Minibinder mutations against an archaeal class IV adenylate cyclase

The target is the class IV adenylate cyclase from a Thermoprotei archaeon.

Target sequence: MLEVEVKVPITAEEREVLKAKLKELKADFLGKAIEVDVFLSHPCYDLGDKGHTLKLRVRNGEGKIILKERVERQDVKANIELETEVTSPRLFLEILKKLGFKETLTVKKLRETYLLSDVYIHFDEVDGLGLFVEVELLNHKVEKRAIERALATLGLEGKMLITAGYADLLSRGGVT

Starting binder: MSEFDRLTEAQKRRFLLAFVEEAFGKPDPALADEMLDAGVDLDQVLRNFKKRDPDVDIEDFAR

This is the structural model for those sequences.
Amino acid sequence: MLEVEVKVPITAEEREVLKAKLKELKADFLGKAIEVDVFLSHPCYDLGDKGHTLKLRVRNGEGKIILKERVERQDVKANIELETEVTSPRLFLEILKKLGFKETLTVKKLRETYLLSDVYIHFDEVDGLGLFVEVELLNHKVEKRAIERALATLGLEGKMLITAGYADLLSRGGVT
Amino acid sequence: MSEFDRLTEAQKRRFLLAFVEEAFGKPDPALADEMLDAGVDLDQVLRNFKKRDPDVDIEDFAR
């Protein structure tokens, strides 16, 4: 499945302005979740060398194992995702570790999600990084230009777009 | 109508402590507090908890 998204770092004040705008536009509020992503590596298979990431996600108790395969796209983050539900994140992680996988990094974020027409708008508070807004295509059938239209609608036109994942940002010590 | 509407904040926190320990294999009171303060969907959390432990019952936290 193709995932296409961009991130914009924001201040707390900007977040409140954007939320008020989404309310004015009657965007659908889809809920709040805490997402805990445990990233994994294996000494016998260099995922990073292939532009791949493997993570175990727990979101409000739902466990998923996720393999992201990077796709080169200008101006947006694009990945092919293979994902499936795991009933017990704890046991699944234990099984992987017994097979030689290592935990490399944990990313914890509070995510608040809205649906605006054909894009998701995520407000993220990311431990160790701060506040972001993420614009993500609803699905692979949505035109890439929908991101540009959403950014314009939100008054984010011309902002610096971040295509790196939060794990990469944490590894580099921030957004700059 | 949520089943959690009859629980106090302290009782919800105890539920989230149990959930976090079950999901991650160790206590994490800070994560439980963050989930409570954020207003995450506790009914969804309960449904997911029951997938792993069908005997979990919010009445155990309602004392």
């Amino acid at each position: 499945m193709l995932e296409v998204e961009v991130k914009v770092p924001i201040t707390a004040e900007e977040r409140e302005v954007l939320k008020a705008k989404l309310k004015e536009l009657k965007a659908d509020f889809l809920g709040k979740a805490i997402e805990v992503d445990v990233f994994l590596s294996h000494p016998c298979y260099d995922l990073g060398d292939k532009g791949h990431t493997l993570k175990l996600r727990v979101r409000n108790g739902e466990g998923k194992i996720i393999l992201k395969e990077r796709v080169e796209r200008q101006d947006v983050k694009a990945n092919i995702e293979l994902e499936t539900e795991v009933t017990s994140p704890r046991l699944f992680l234990e099984i992987l570790k017994k097979l030689g996988f290592k935990e490399t990094l944990t990313v914890k974020k509070l995510r608040e999600t809205y649906l605006l027409s054909d894009v998701y708008i995520h407000f993220d508070e990311v431990d160790g990084l701060g506040l972001f807004v993420e614009v993500e295509l609803l699905n692979h059938k949505v035109e890439k230009r929908a991101i540009e239209r959403a950014l314009a609608t939100l008054g984010l036109e011309g902002k610096m777009l971040i295509t790196a994942g939060y794990a990469d940002l944490l590894s580099r010590g921030g957004v700059t | 109508m949520s089943e959690f509407d009859r629980l106090t904040e302290a009782q919800k926190r105890r539920f989230l402590l149990a959930f976090v320990e079950e999901a991650f294999g160790k206590p994490d009171p800070a994560l439980a507090d963050e989930m409570l303060d954020a207003g995450v969907d506790l009914d969804q959390v309960l449904r997911n908890f029951k997938k792993r432990d069908p005997d979990v019952d919010i009445e155990d936290f309602a004392r």

All structures and binding outcomes here come from prediction, and none has been measured.

The first variant is p.Val40Ile, in a binder loop. The starting design has no reliable pose, so Val40 has no contacts to report. The mutation is predicted to improve binding and is kept. Ile40 rests against target Ala33 and Asn60, and its extra carbon probably helps fill the space between them.

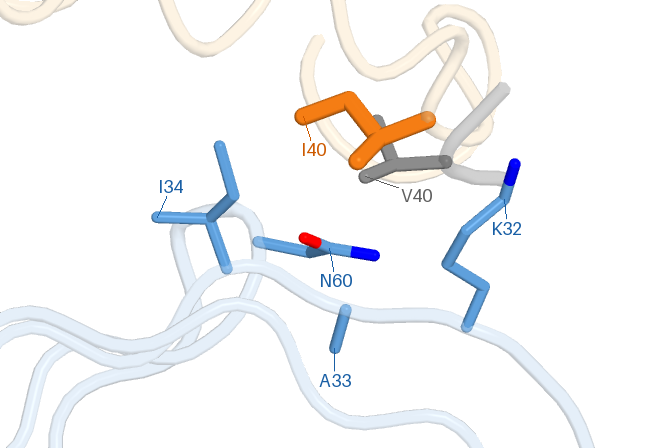
Binder p.Val40Ile near target Lys32, Ala33, Ile34 and Asn60, with the old side chain gray, the new one orange and target residues blue. These views use one predicted model apiece and draw its polar contacts as dashes; the text counts only contacts that most of the models share.

Next, p.Leu31Ser replaces a leucine in the binder's second helix that packs against target Val36. Computed binding drops sharply, and Leu31 stays. No convincing pose remains, probably because a small polar serine cannot provide the same hydrophobic packing.

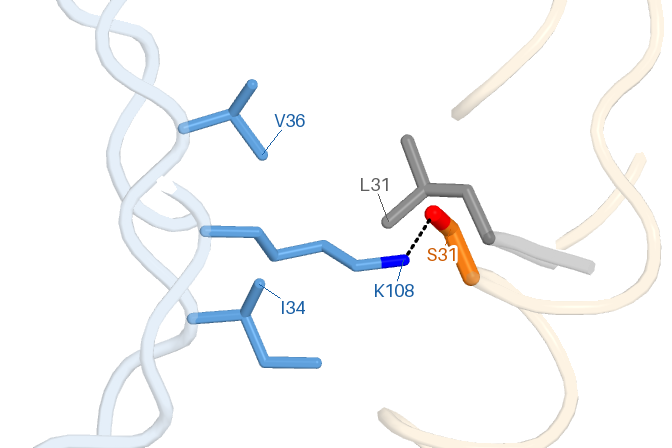
Binder p.Leu31Ser with target Ile34, Val36 and Lys108.

With p.Ile40Lys, a positive charge replaces the side chain touching target Ala33 and Asn60. This is predicted to destabilize the complex severely, so Ile40 remains. The binder has no dependable placement. Lysine is likely a poor fit for a spot that suits branched hydrocarbon, especially with target Lys32 nearby.

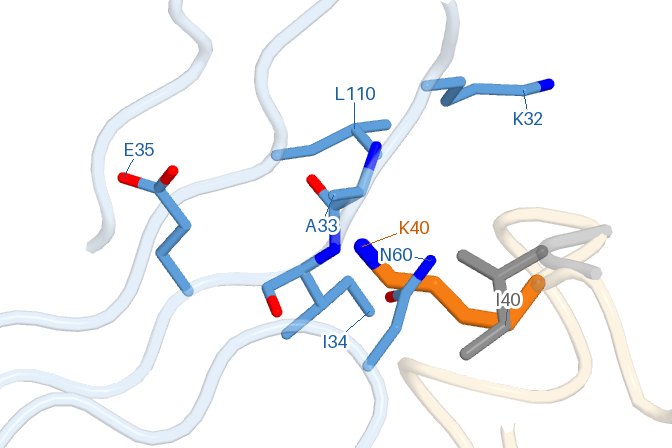
Binder p.Ile40Lys, overlaid on the earlier design's pose, with target Lys32, Ala33, Ile34, Glu35, Asn60 and Leu110.

In the binder's third helix, p.Lys51Ser removes a lysine that forms a salt bridge with target Glu85. The variant is predicted to impair binding badly and is dropped. The model no longer settles on a pose, suggesting that the charge pair helps anchor this helix. Serine has neither the charge nor the reach.

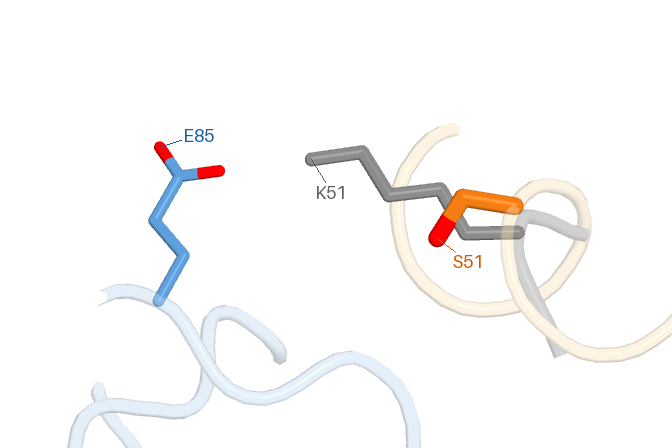
Binder p.Lys51Ser with target Glu85.

The mutation p.Phe24Leu changes a ring in the binder's first helix that lies against target Val36 and Val58. Computed binding goes down, so Phe24 is retained. The pose becomes uncertain. Leucine is still hydrophobic, but may be too small to cover both valines.

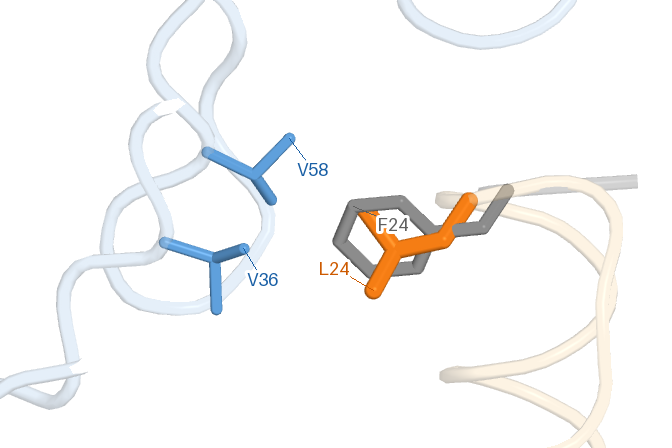
Binder p.Phe24Leu with target Val36 and Val58.

In the same helix, p.Glu22Asp shortens an acidic residue that only grazes target Arg90. It is predicted to stabilize the complex and joins the best design so far. Asp22 also just brushes Arg90. Binder Arg52, meanwhile, loses its hydrogen bonds to the backbone of target Gly61 and Thr87 and its packing on Pro89, and ends up near the like charge of Arg90. These contacts do not explain the gain.

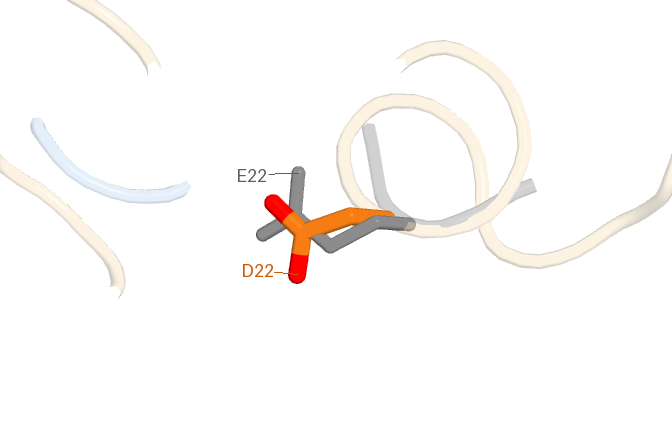
Binder p.Glu22Asp, with no target residue close enough to draw.

Next door, p.Ala23Ile enlarges a binder residue whose backbone hydrogen-bonds to the backbone of target Arg90. The change is predicted to impair binding and is not kept. Ile23 packs against target Val58 and Pro89, but the hydrogen bond is gone. The added bulk may disturb a close approach between the chains.

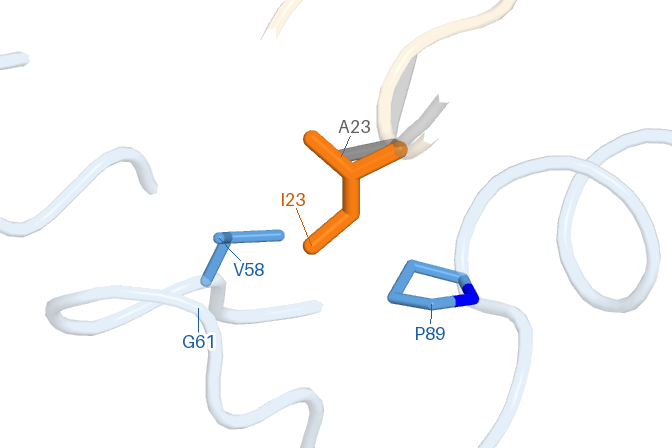
Binder p.Ala23Ile with target Val58, Gly61 and Pro89.

Binder Glu34, in the second helix, forms a salt bridge with target Lys108 while sitting near the like charge of Asp127. With p.Glu34Ile, computed binding falls, and the glutamate stays. The new isoleucine hardly reaches the target's own Ile34. Binder Asp28 takes up a salt bridge with Lys108 and binder Leu31 gains packing on target Ile34, but binder Ile40 loses target Asn60. The original charge pair seems worth more than relief from the nearby repulsion.

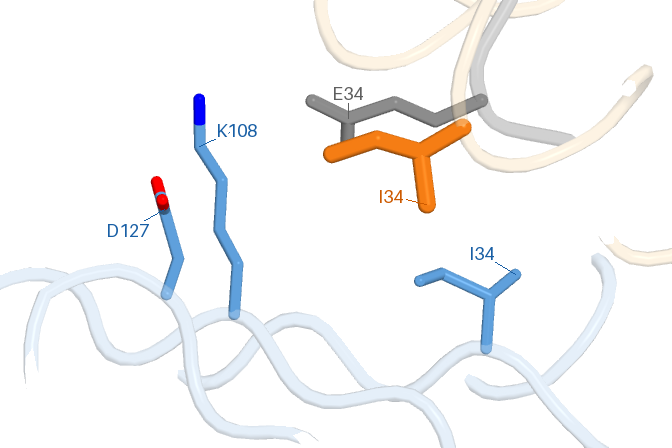
Binder p.Glu34Ile with target Ile34, Lys108 and Asp127.

The variant p.Arg52Ser alters a residue in the binder's third helix that touches target Ser88 and lies close to Arg90. Computed binding goes up, and the mutation is carried forward. Ser52 keeps the Ser88 contact, and binder Lys51 now also packs against target Thr87. Removing one of two neighboring positive charges is the likely benefit.

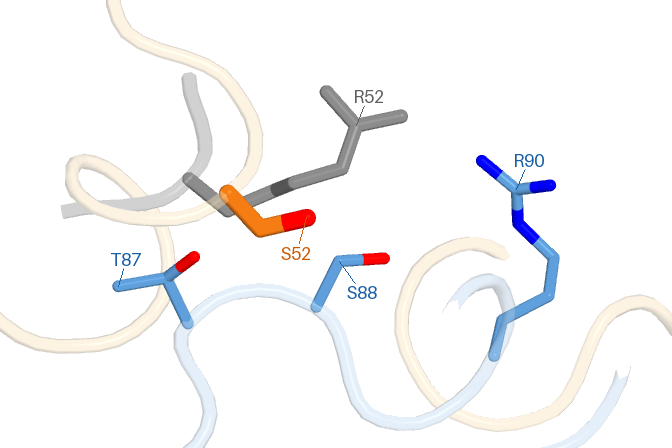
Binder p.Arg52Ser with target Thr87, Ser88 and Arg90.

With Ser52 in place, p.Ala23Ile is tried again at the alanine that bonds backbone to backbone with target Arg90. It is predicted to destabilize the complex, so Ala23 remains. This time the hydrogen bond survives alongside packing on target Val58 and Pro89, but binder Ala38 loses target Ile34 and binder Ser52 loses target Ser88. A broken hydrogen bond therefore cannot be the whole explanation, and the bulk may instead shift how the binder sits.

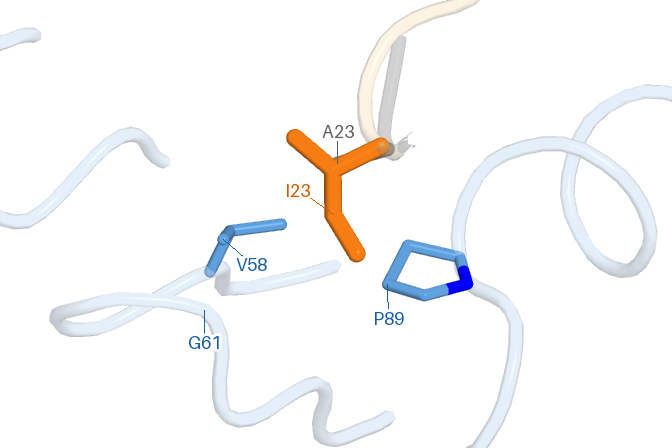
Binder p.Ala23Ile in the Ser52 background, with target Val58, Gly61 and Pro89.

Then p.Gln44Ser shortens a side chain in the binder's third helix that hydrogen-bonds to target Asn60. Computed binding is essentially unchanged, and the best design so far keeps Gln44. Serine makes only glancing contact with Asn60, so that hydrogen bond appears dispensable.

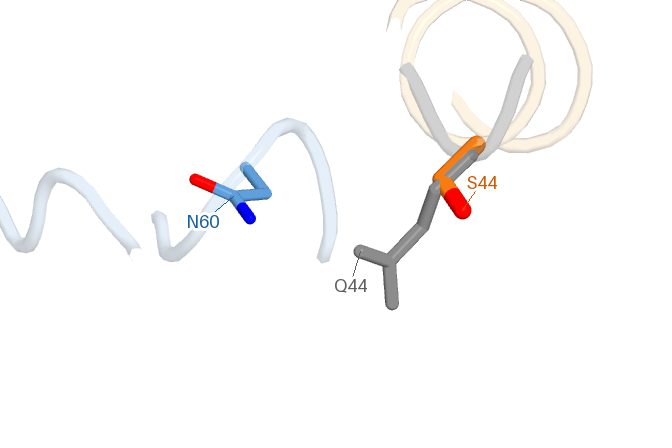
Binder p.Gln44Ser with target Asn60.

In the binder's second helix, p.Ala38Asp adds a charge to a residue that packs against target Ile34 and Leu110 and hydrogen-bonds through its backbone to Lys32. There is no clear predicted effect on binding, and the mutation is not adopted. Asp38 keeps the hydrogen bond and the Leu110 contact. It loses target Ile34, but binder Glu34 and Ile40 pick up that residue, which may compensate.

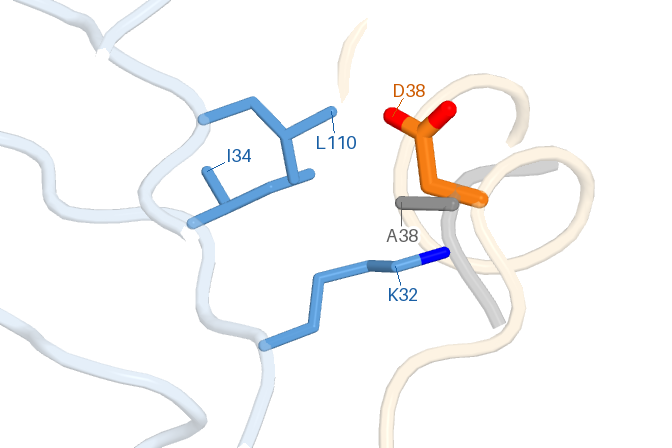
Binder p.Ala38Asp with target Lys32, Ile34 and Leu110.

Back in the binder loop, p.Ile40Met puts an unbranched side chain in place of the one touching target Ala33 and Asn60. This is predicted to impair binding, so isoleucine stays. Met40 touches target Ile34 and Asn60, while binder Gln44 and Val45 both lose their contacts with Asn60. Taken with valine and lysine, this suggests the site needs isoleucine's size and shape as well as its hydrophobicity.

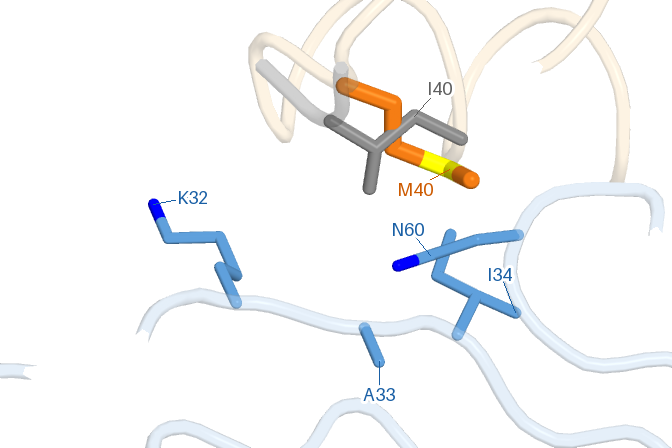
Binder p.Ile40Met with target Lys32, Ala33, Ile34 and Asn60.

The variant p.Ala23Leu tests another side chain where the binder's backbone bonds to target Arg90. Computed binding goes down steeply, and the alanine is retained. No reliable pose is found. As with isoleucine, the likely trouble is too much bulk in a tight spot.

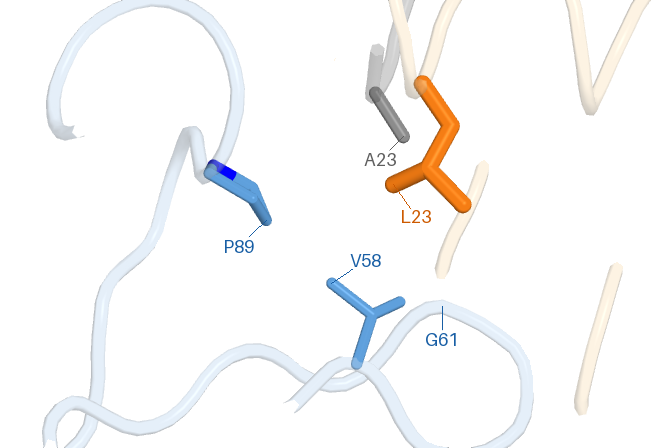
Binder p.Ala23Leu with target Val58, Gly61 and Pro89.

In the binder's fourth helix, p.Ile58Val trims a residue with no consistent target contact. Computed binding stays about level, and the change is left out. The valine makes no lasting contact either, as fits a conservative swap away from the interface.

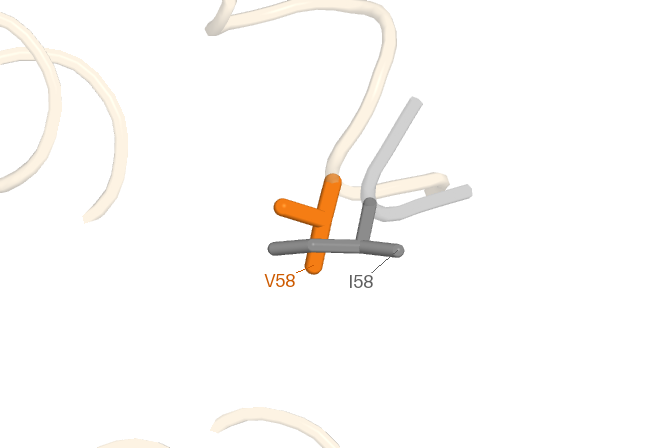
Binder p.Ile58Val, with no target residue close enough to draw.

With p.Leu31Ala, the binder leucine against target Val36 becomes a small nonpolar residue. The complex is predicted to be strongly destabilized, and Leu31 stays. Alanine, like serine, leaves no trustworthy pose, so lost bulk seems to matter more than added polarity. The leucine may also support the binder's own fold.

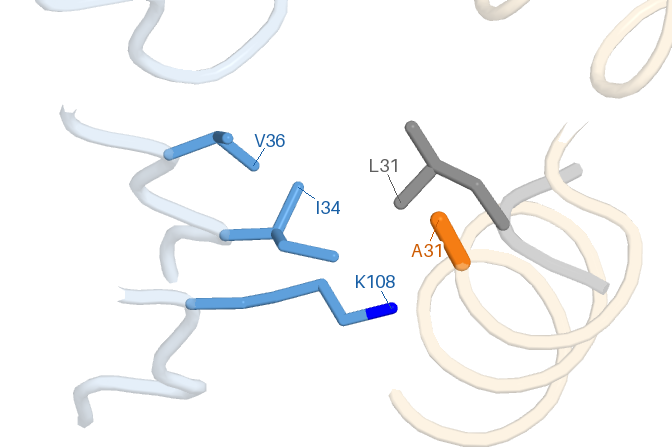
Binder p.Leu31Ala with target Ile34, Val36 and Lys108.

The mutation p.Gly25Glu adds a side chain to a binder loop glycine that lightly touches target Arg90. It is predicted to impair binding heavily and is discarded. Despite the chance to pair with the arginine, no firm pose emerges. Glycine may allow a backbone turn after the first helix that glutamate cannot easily adopt.

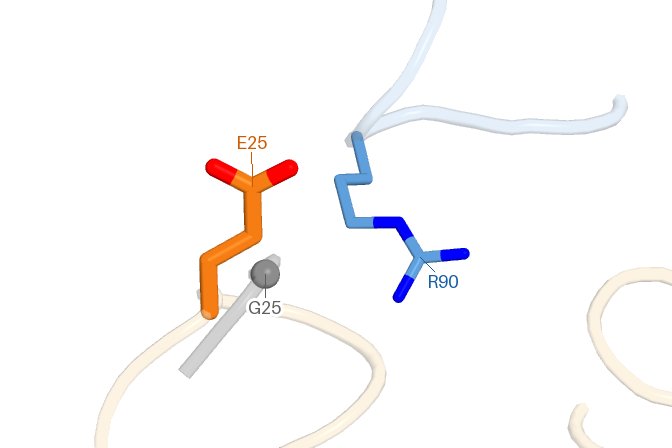
Binder p.Gly25Glu with target Arg90.

In the binder's second helix, p.Met35Tyr replaces a methionine that packs against target Ile34. Computed binding rises substantially, and the mutation is kept. Tyr35 reaches both target Ile34 and Asn60, and binder Ile40 adds contacts with target Lys32 and Ile34. Binder Leu31 loses target Val36 and binder Ala38 loses target Ile34. The broad ring probably fills the space between the target's strand and loop better than methionine does.

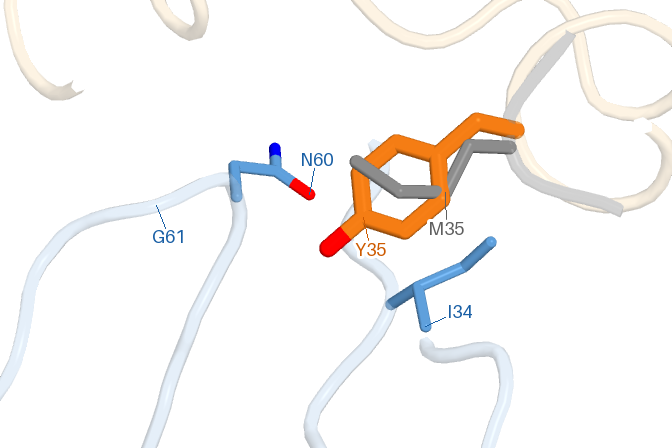
Binder p.Met35Tyr with target Ile34, Asn60 and Gly61.

The best design overall is p.Glu22Asp + p.Tyr35 in place of Met35 and the two other kept changes, written in full as p.Glu22Asp + p.Met35Tyr + p.Val40Ile + p.Arg52Ser. It is predicted to bind far better than the start, with a confidently modelled interface.

Final binder: MSEFDRLTEAQKRRFLLAFVEDAFGKPDPALADEYLDAGIDLDQVLRNFKKSDPDVDIEDFAR

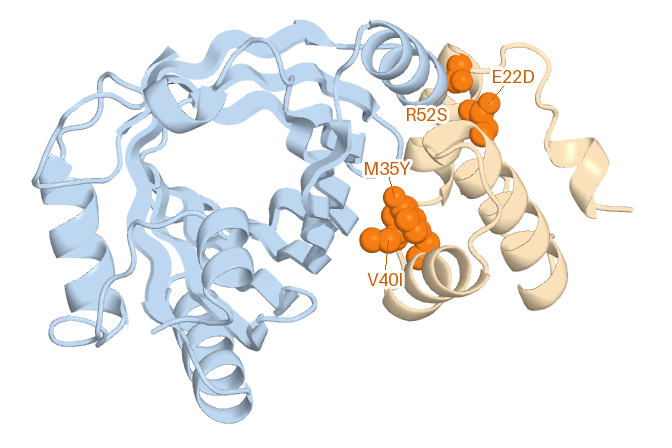
The whole final complex, with the target pale blue, the binder pale orange and the side chains that differ from the start as orange spheres.

The predictions favor a binder that covers the target surface from Lys32 and Ile34 to Asn60 with an aromatic ring at binder position 35 and isoleucine at 40, and that sets Phe24 against target Val36 and Val58. They also favor leucine at binder position 31, although its Val36 contact is absent from the final model. Two salt bridges appear worth keeping: binder Lys51 to target Glu85, and binder Glu34 to target Lys108. Near target Ser88 and Arg90, the preference is for short side chains on the binder, namely Asp22, Ala23, Gly25 and Ser52. Binder positions 38, 44 and 58 tolerate the changes tried. The predictions argue against shrinking binder residues 24 or 31, adding bulk at 23 or 25, using a long flexible side chain at 40, or placing a positive charge beside target Arg90.